# Mutating a minibinder against a deazaflavin-dependent nitroreductase

The target, a nitroreductase family deazaflavin-dependent oxidoreductase from a Pseudomonadales bacterium: MVEAGIAQTTAATTMPVHAMHGTSRLILITQGRYSGRMEAALLTYRRVGNDYLVIATNEKNRAKPDWYLNLKEEPVVQIELSDAGFHARATTPTGADRIRLLPVVSELSDGHGHAIPRDTAAVLLSPIC

The starting design, a 63-residue minibinder: MDEEFERYRRFYERLEQAARENPDGDANVTRVFEAMGLSDADFRQMVRFVARLDEELRAARRQ

The predicted pose of the binder on its target:
């Protein structure tokens, strides 16, 4: 676990993982399910392969955020990053796929609290052409 | 130019405040946009500005 060419200076050692993951944010643009107009949210994300993982946690009124409800109705969304904008398809993994994502979901949740609320939903945003 | 930058900067500051108040650290950009009385004509430009500013500020904190 030591030598991968330059073991002491691998990316993991040079950039603290928490700092890289805890501060990466994107703007998600969804189609409003009531208005039909574009709605935007600023979300913290993590990369999972070529995908972007975000989480949706119920608000005090037990409802999911609007962006989550919007993408359940229209899963083709837009992502804006500092240097690029593109369309993506949103999926909401369940079962074994959700379980495999738990470590990443925990990282996102830890950035804003220590416990994962039971009703936290994971959303994968997969870029399309 | 100074007026546009100040407007965008204030918008970003309101977004940061909203994010701190949410459990996920997220912010509803549209809700802040509407609360500040900004027009749809500015929407996409404002979104792109926020994305760039957010990255620049976080990069500055890393170094």
């Amino acid at each position: 676990m030591v030598e991968a060419g330059i073991a002491q200076t691998t990316a993991a050692t040079t950039m603290p993982v928490h700092a890289m993951h805890g501060t990466s944010r994107l703007i998600l643009i969804t189609q409003g399910r009531y208005s039909g107009r574009m709605e935007a949210a600023l979300l913290t994300y993590r990369r999972v392969g070529n995908d972007y993982l975000v989480i949706a946690t119920n608000e005090k009124n037990r409802a999911k955020p609007d962006w989550y409800l919007n993408l359940k109705e229209e899963p083709v969304v837009q992502i804006e990053l500092s240097d690029a904008g593109f369309h993506a398809r949103a999926t909401t993994p369940t079962g074994a796929d959700r379980i495999r994502l738990l470590p990443v979901v925990s990282e996102l949740s830890d950035g804003h609290g220590h416990a994962i609320p039971r009703d936290t939903a994971a959303v994968l945003l997969s870029p399309i052409c | 130019m100074d007026e546009e930058f100040e407007r965008y900067r204030r918008f970003y500051e309101r977004l940061e405040q909203a994010a701190r108040e949410n459990p996920d650290g997220d912010a509803n950009v549209t809700r802040v946009f509407e609360a500040m009385g900004l027009s749809d004509a500015d929407f996409r430009q404002m979104v792109r500005f926020v994305a760039r500013l957010d990255e620049e500020l976080r990069a500055a904190r890393r170094q």

The site spans target strands carrying Arg25, Ile27, Arg37 through Thr44, and Glu80, with nearby residues such as Thr57, Trp67 and His112. The binder meets it mainly with a loop, the start of its second helix and one face of its third. The structures and binding effects described here may be plausible, but all are predictions rather than measurements.

Mutations are always in the binder, and the partners they contact are in the target. Each mutant is made from the working design, the best so far, and compared with it.

## Ala19Lys, Ala27Val and Asp40Ser

Ala19 grazes the target's Arg25, Ala27 forms a backbone hydrogen bond with Leu42, and Asp40 makes a salt bridge with Arg37. Which way do these mutations shift affinity?

Downward, by prediction, so they are dropped. The mutant cannot be placed reliably on the target. Lysine near Arg25 or a branched side chain in the loop could be unfavorable, but neither is tested alone.

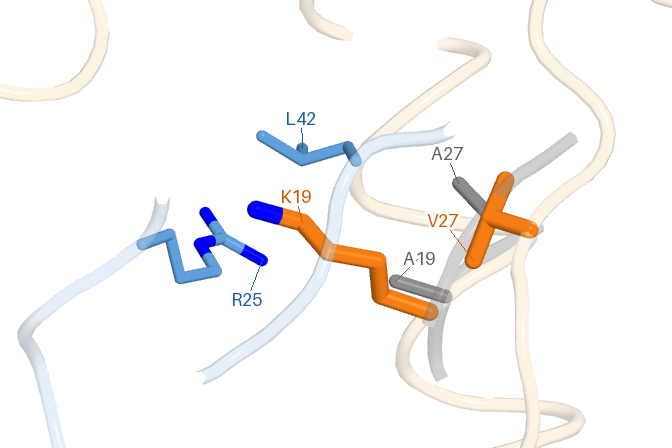
Ala19Lys and Ala27Val overlaid on the earlier pose near the target's Arg25 and Leu42, with old side chains gray, new ones orange and target residues blue. Each close-up shows one of several predicted models, with close polar atoms joined by dashes; the description keeps to bonds found in a majority of the models.

## Asp40Ser and Asp54Gln

Asp40 pairs with the target's Arg37, and Asp54, also in helix 3, with Arg25. Which binds more tightly, this mutant or the working design?

The working design is predicted to. The mutant's pose is uncertain, and removing two negative charges that face arginines may cost too much attraction.

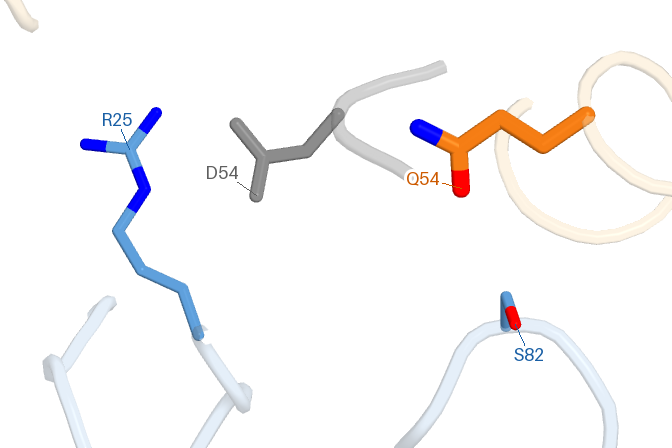
Asp54Gln overlaid on the earlier pose, with the target's Arg25 and Ser82.

## Asp24Gly

Asp24, in the loop, rests against the target's Thr57 and hydrogen bonds to it, backbone included. What does glycine here do to affinity?

It raises predicted affinity, and the mutant becomes the working design. Gly24 only brushes the target's Thr44 and His112, so added contact does not explain the gain. Glycine may let the loop bend more comfortably, or spare it the cost of partly burying a charge.

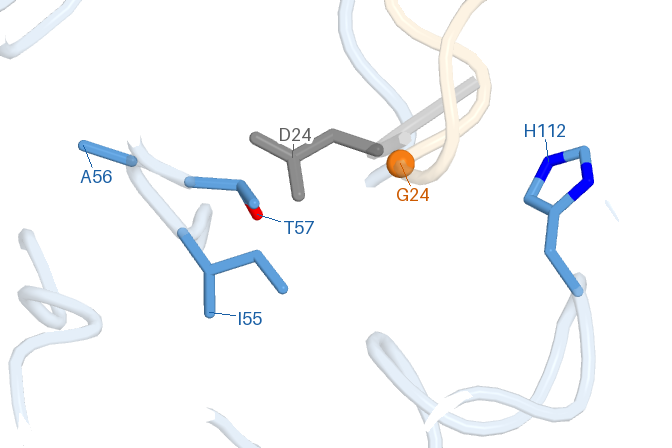
Asp24Gly beside the target's Ile55, Ala56, Thr57 and His112.

## Ala27Lys and Val29Asp

Ala27 bonds backbone to backbone with the target's Leu42. Val29 does likewise with Ala40 and sits against Ala40, Ala41 and Leu42. Would these mutations be expected to raise or lower binding?

Lower it sharply, most likely, and they are discarded. No dependable pose emerges. Both bring charge to a nonpolar stretch, where shedding water would be costly.

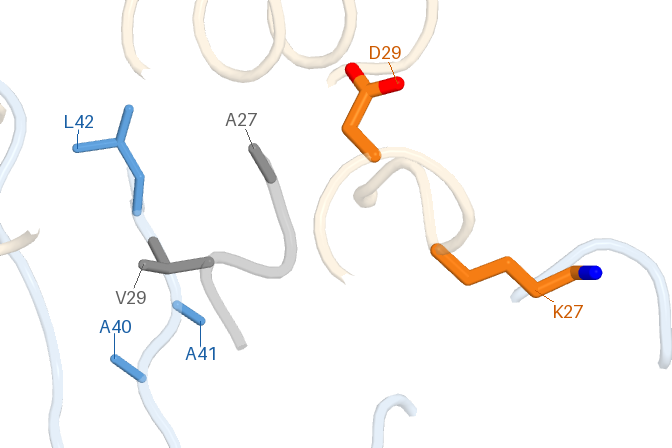
Ala27Lys and Val29Asp overlaid on the earlier pose, along the target's Ala40, Ala41 and Leu42.

## Arg31Lys

Arg31, in helix 2, forms salt bridges with the target's Glu59 and Asp66. In which direction does lysine move affinity?

In neither; predicted affinity is about the same, and arginine stays. Lys31 keeps the charge but scarcely reaches Asp66. The salt bridges may add little, as is common where water competes for charged groups.

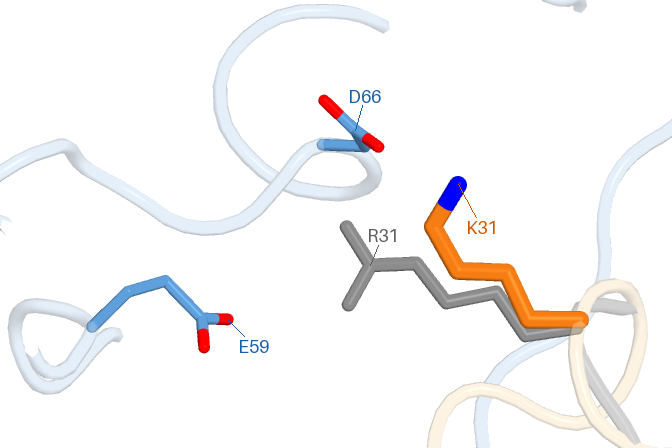
Arg31Lys with the target's Glu59 and Asp66.

## Tyr12Glu and Pro23Gln

Tyr12, in helix 1, lightly contacts the target's Arg25, while Pro23 lies against His114. Is the mutant or the working design the tighter binder?

The working design, according to the prediction, so it stands. Glu12 finds no lasting partner, and Gln23 only skims His112. The loss could reflect a floppier loop without proline, or poorer packing within the binder without tyrosine.

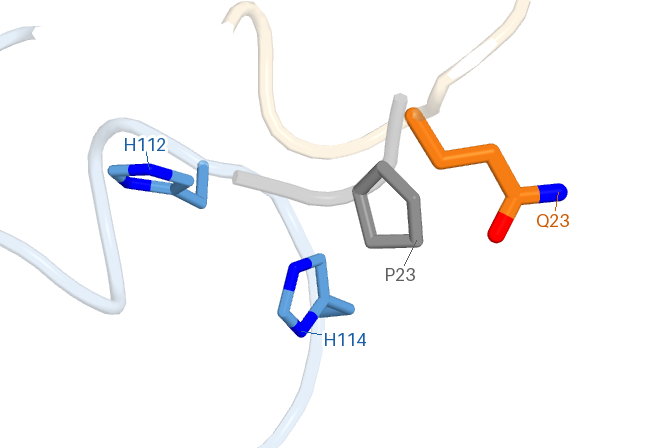
Pro23Gln near the target's His112 and His114.

## Asp26Gln and Ala59Arg

Asp26 leans on the target's Leu43 from the loop, and Ala59, late in helix 3, has no regular partner. What do these mutations do to affinity?

They raise it in the prediction, and both are carried forward. Gln26 keeps the Leu43 contact and adds hydrogen bonds to Trp67 and the Thr57 backbone. Its longer, neutral side chain can both donate and accept such bonds, which probably suits this spot. Arg59 stays clear of the target, though an indirect contribution is possible, and the binder's Arg44 regains a salt bridge with Glu80.

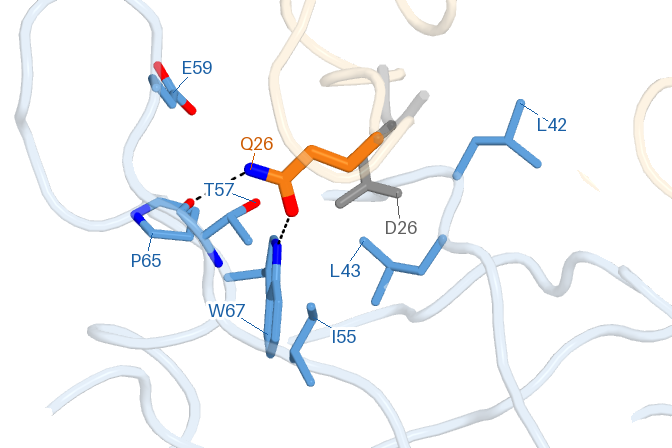
Asp26Gln among target residues including Leu43, Thr57 and Trp67.

## Val29Ile, Ser39Pro and Arg44Tyr

Val29 covers the target's Ala40 through Leu42, and Ser39 makes no consistent contact. Arg44 lies on Met38, hydrogen bonds to Gln78 and pairs with Glu80. Should binding rise or fall?

It most likely rises, and this becomes the working design. The binder's Ile29 keeps valine's contacts and also reaches the target's Ile27. Tyr44 trades arginine's partners for the target's own Ile29, and the binder's Leu15 settles on Leu42. Pro39 remains off the interface. Broader hydrophobic contact is a plausible reason, though no single mutation can take the credit.

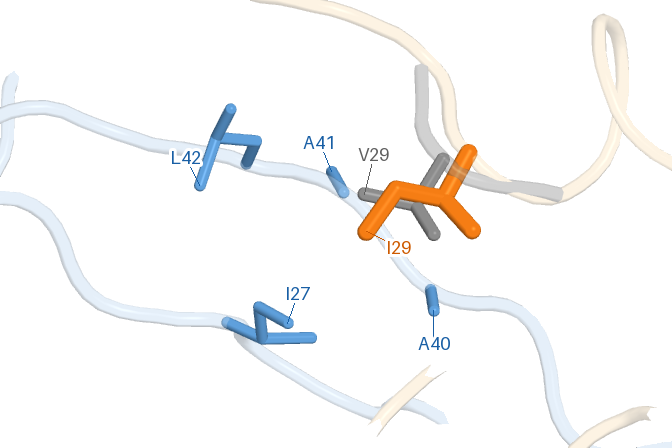
Val29Ile against the target's Ile27, Ala40, Ala41 and Leu42.

## Ala19Val

Ala19, in helix 1, is at the fringe of the target's Arg25. Which way does valine shift affinity?

Downward, the prediction says, so alanine stays. Val19 makes only glancing contact with Arg25 and Leu42, while the binder's Tyr44 gains a hydrogen bond to Gln78. These contacts do not explain the loss; valine's weaker preference for helices might.

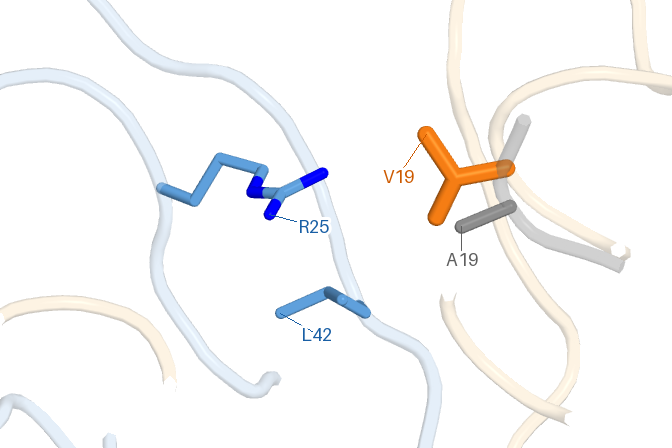
Ala19Val near the target's Arg25 and Leu42.

## Gln26Leu, Arg48Ile and Ala51Val

Gln26 rests on the target's Leu43 and hydrogen bonds to Trp67. In this model Arg48 just reaches Glu80, and Ala51 skims Ile27 and Glu80 through Ser82. Which binds better, the mutant or the working design?

The working design, by a wide predicted margin, and it is kept. The mutant has no trustworthy pose. Leucine cannot make glutamine's side-chain hydrogen bonds, and two beta-branched residues may strain helix 3.

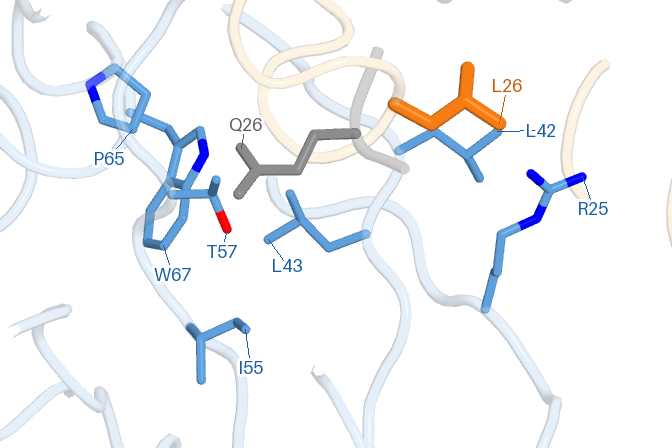
Gln26Leu overlaid on the earlier pose, among target residues including Leu43, Thr57 and Trp67.

## Asn22Arg, Tyr44His and Ala51Phe

Asn22 brushes the target's Lys60 and His114, Tyr44 lies on the target's Ile29, and Ala51 sits lightly by Ile27 and Glu80 through Ser82. What happens to affinity?

Predicted affinity falls steeply, and the mutations are dropped. Arg22 bonds to Thr57 and pairs with Glu59, and Phe51 presses on Arg25 through Ile27 and Glu80 through Ser82. But His44 loses touch with the target, the pose shifts, and the binder's Leu15 and Val47 lose their contacts with Leu42 and Glu80, respectively. The phenyl ring may wedge the binder out of position.

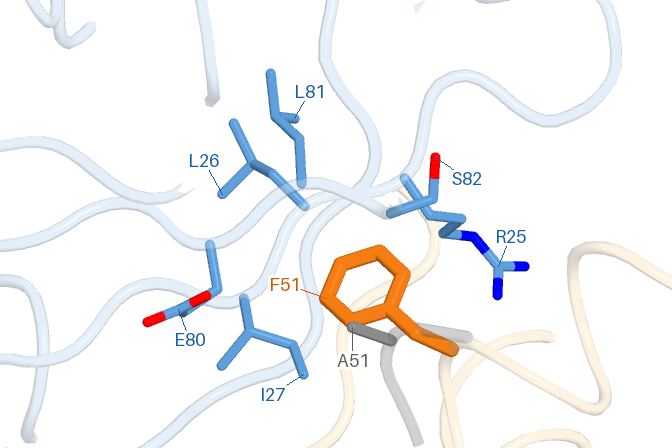
Ala51Phe with the target's Arg25, Leu26, Ile27, Glu80, Leu81 and Ser82.

## Leu15Phe, Arg48Lys and Arg58Met

Leu15 sits on the target's Leu42, Arg48 is marginally in reach of Glu80, and Arg58 lies near the like-charged Arg25. Are these mutations expected to strengthen or weaken binding?

To weaken it greatly, so none is kept. Phe15 still meets Leu42, Lys48 pairs with Glu80, and Met58 grazes Thr23 and Arg25. The binder's Gly24 loses a backbone hydrogen bond to His112, but the contacts hardly account for so large a drop.

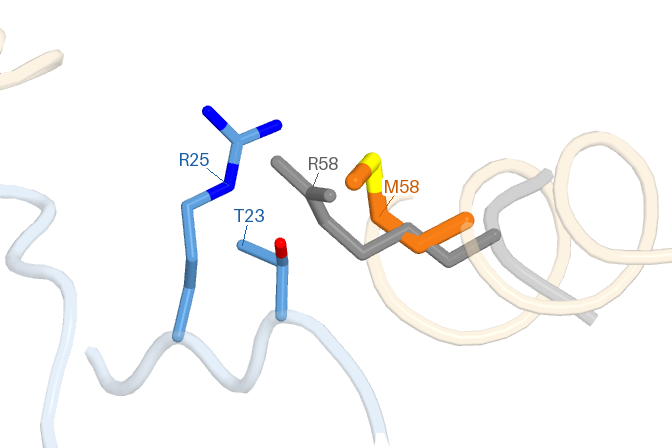
Arg58Met beside the target's Thr23 and Arg25.

## Asp40Glu and Arg58Gln

Asp40 forms a salt bridge with the target's Arg37, and Arg58 holds a positive charge near Arg25. In which direction does affinity move?

Upward, by prediction, and both mutations join the working design. Glu40 stays negative but scarcely contacts Arg37, so a close salt bridge there seems dispensable. Gln58 lightly meets Thr23 and Arg25. Relief of repulsion may help, although the Met58 mutant also removed that charge and fared badly, perhaps because of its other mutations.

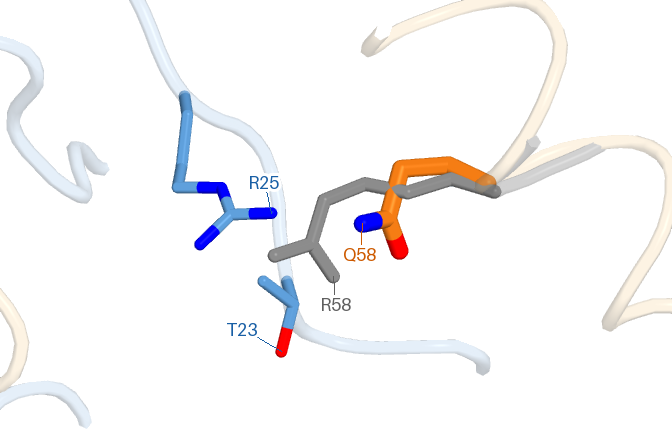
Arg58Gln beside the target's Thr23 and Arg25.

## Gly24Gln, Asn28Tyr and Arg48Thr

Gly24's backbone hydrogen bonds to the target's His112, and Asn28 skims Ala40 and Asp66. Arg48 now pairs with Glu80 and bonds to the backbone of Leu81 and Ser82. Does the mutant or the working design bind more tightly?

The working design is predicted to bind far more tightly, and it stays. The mutant's placement is unreliable. Threonine is too short and uncharged to replace arginine, and two larger side chains may crowd the loop.

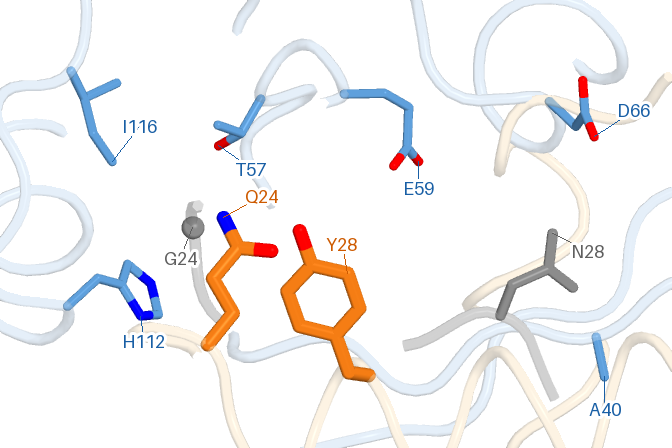
Asn28Tyr and Gly24Gln overlaid on the earlier pose, with target residues including Ala40, Asp66 and His112.

## Arg9Leu and Glu16Asp

Arg9 has no stable contact with the target, while Glu16 pairs with Arg25. What do these mutations do to affinity?

They leave predicted affinity about unchanged and are not adopted. Leu9 stays off the interface and Asp16 keeps the salt bridge, suggesting that either acid will serve. Elsewhere, the binder's Pro23 and Arg31 gain bonds to Thr57 and Glu59, respectively, while Gly24 loses its bond to His112.

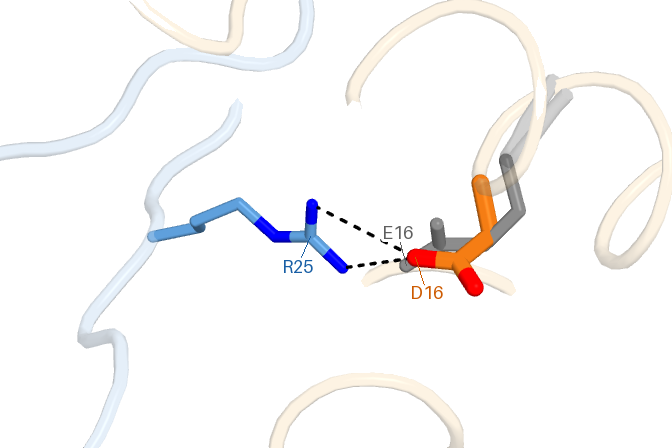
Glu16Asp with the target's Arg25.

## Ala27Pro, Ile29Trp and Phe43Leu

Ala27 makes a backbone bond with the target's Leu42. The binder's Ile29 covers Ile27 and Ala40 through Leu42, and Phe43 rests on Ala40. Would binding be expected to go up or down?

Down, and by a lot, so the working design stands. Pro27 loses the Leu42 bond, Trp29 misses Ile27, and Leu43 moves to Met38. The binder's loop finds new hydrogen bonds, but its Leu15 leaves Leu42 and its Glu16 parts from Arg25. The central stretch probably no longer sits properly along the target strand.

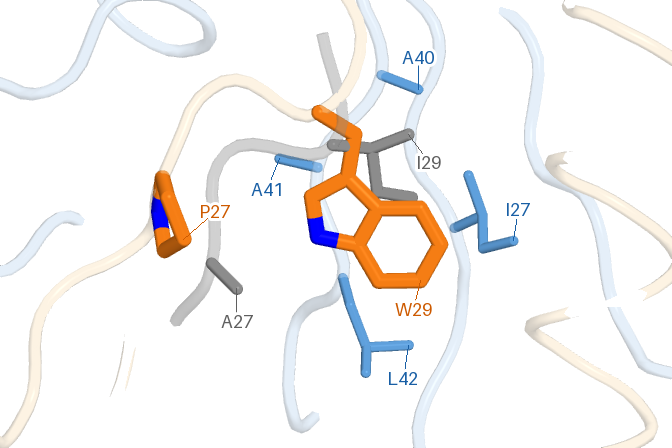
Ile29Trp and Ala27Pro with the target's Ile27, Ala40, Ala41 and Leu42.

## Asn22Met and Gln26Phe

Asn22 brushes the target's Glu59, Lys60 and His114. Gln26 lies on Leu43 and hydrogen bonds to Trp67 and the Thr57 backbone. Which way does affinity shift?

Far downward in the prediction, and both mutations are discarded. Met22 makes only faint contacts. Phe26 spreads over Ala41, Leu43, Glu59, Pro65 and Trp67 but cannot supply glutamine's hydrogen bonds, and the binder's Leu15 and Gly24 lose Leu42 and His112, respectively. As with the Leu26 mutant, nonpolar bulk may be a poor substitute for those bonds.

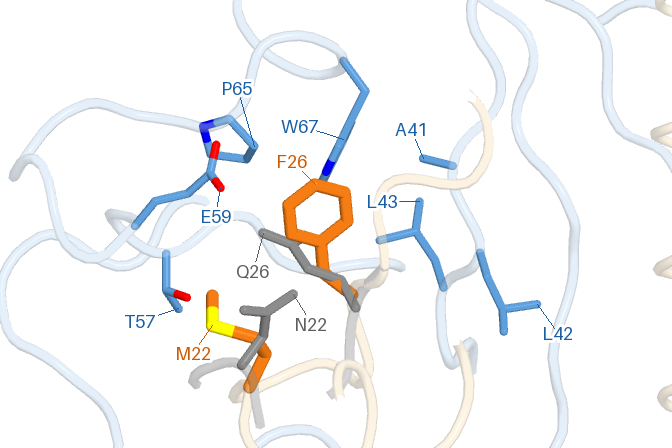
Gln26Phe and Asn22Met among target residues including Leu43, Thr57, Pro65 and Trp67.

## Ala27Pro

Ala27 meets the target's Leu42 through a backbone hydrogen bond. With proline as the only change, which binds more tightly, the mutant or the working design?

The working design, by a large predicted margin. Pro27 rests on Leu42 and keeps a backbone bond to it, but the binder's Leu15 loses that same partner, and new bonds from Gln26 to Ile55 and Thr57 do not compensate. Proline's rigid ring may distort the loop or displace Leu15. This mutation could by itself explain much of the earlier Pro27 mutant's loss.

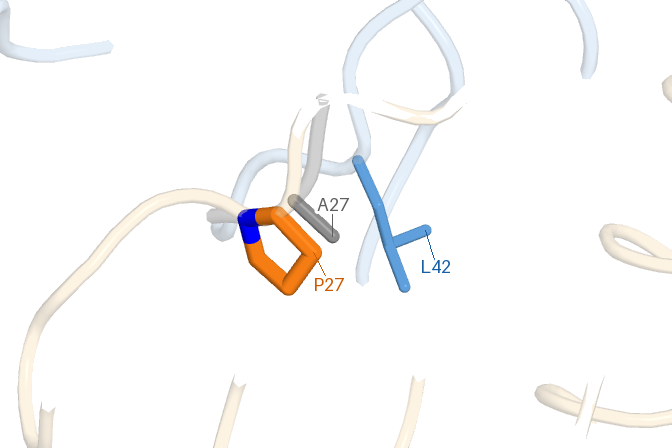
Ala27Pro against the target's Leu42.

## The final design

The best design overall carries Asp24Gly, Asp26Gln, Val29Ile, Ser39Pro, Asp40Glu, Arg44Tyr, Arg58Gln and Ala59Arg. It is predicted to bind far better than the start, with a confidently modelled interface.

Its sequence: MDEEFERYRRFYERLEQAARENPGGQANITRVFEAMGLPEADFYQMVRFVARLDEELQRARRQ

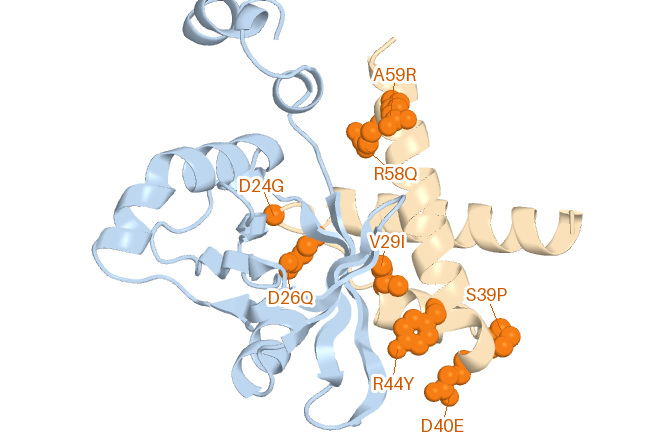
The whole final complex, with the target pale blue, the binder pale orange and side chains that differ from the start as orange spheres.

## What this target wants from a binder

The predictions favor backbone hydrogen bonds along the target's Ala40 to Leu42 strand, supplied by binder positions 27, 29 and 30. Alanine suits 27, and a medium hydrophobic side chain such as isoleucine suits 29, with Leu15 and Phe43 packing alongside. In the loop, they favor glycine at 24 and glutamine at 26, whose amide reaches the target's Thr57 and Trp67.

Along helix 3, the favored design lays Val47 and Val50 on the target's Ile27 and keeps position 51 small. Acids at binder positions 16 and 54 face the target's Arg25, with neutral glutamine nearby at 58, while arginine at 48 meets Glu80.

The predictions disfavor proline at binder position 27 and valine at 19, each tested alone. Evidence from combined mutations also argues against charge at 27 or 29, nonpolar residues at 26, and large rings at 29 or 51. Extra contacts tend not to pay when they unsettle the ones already in place.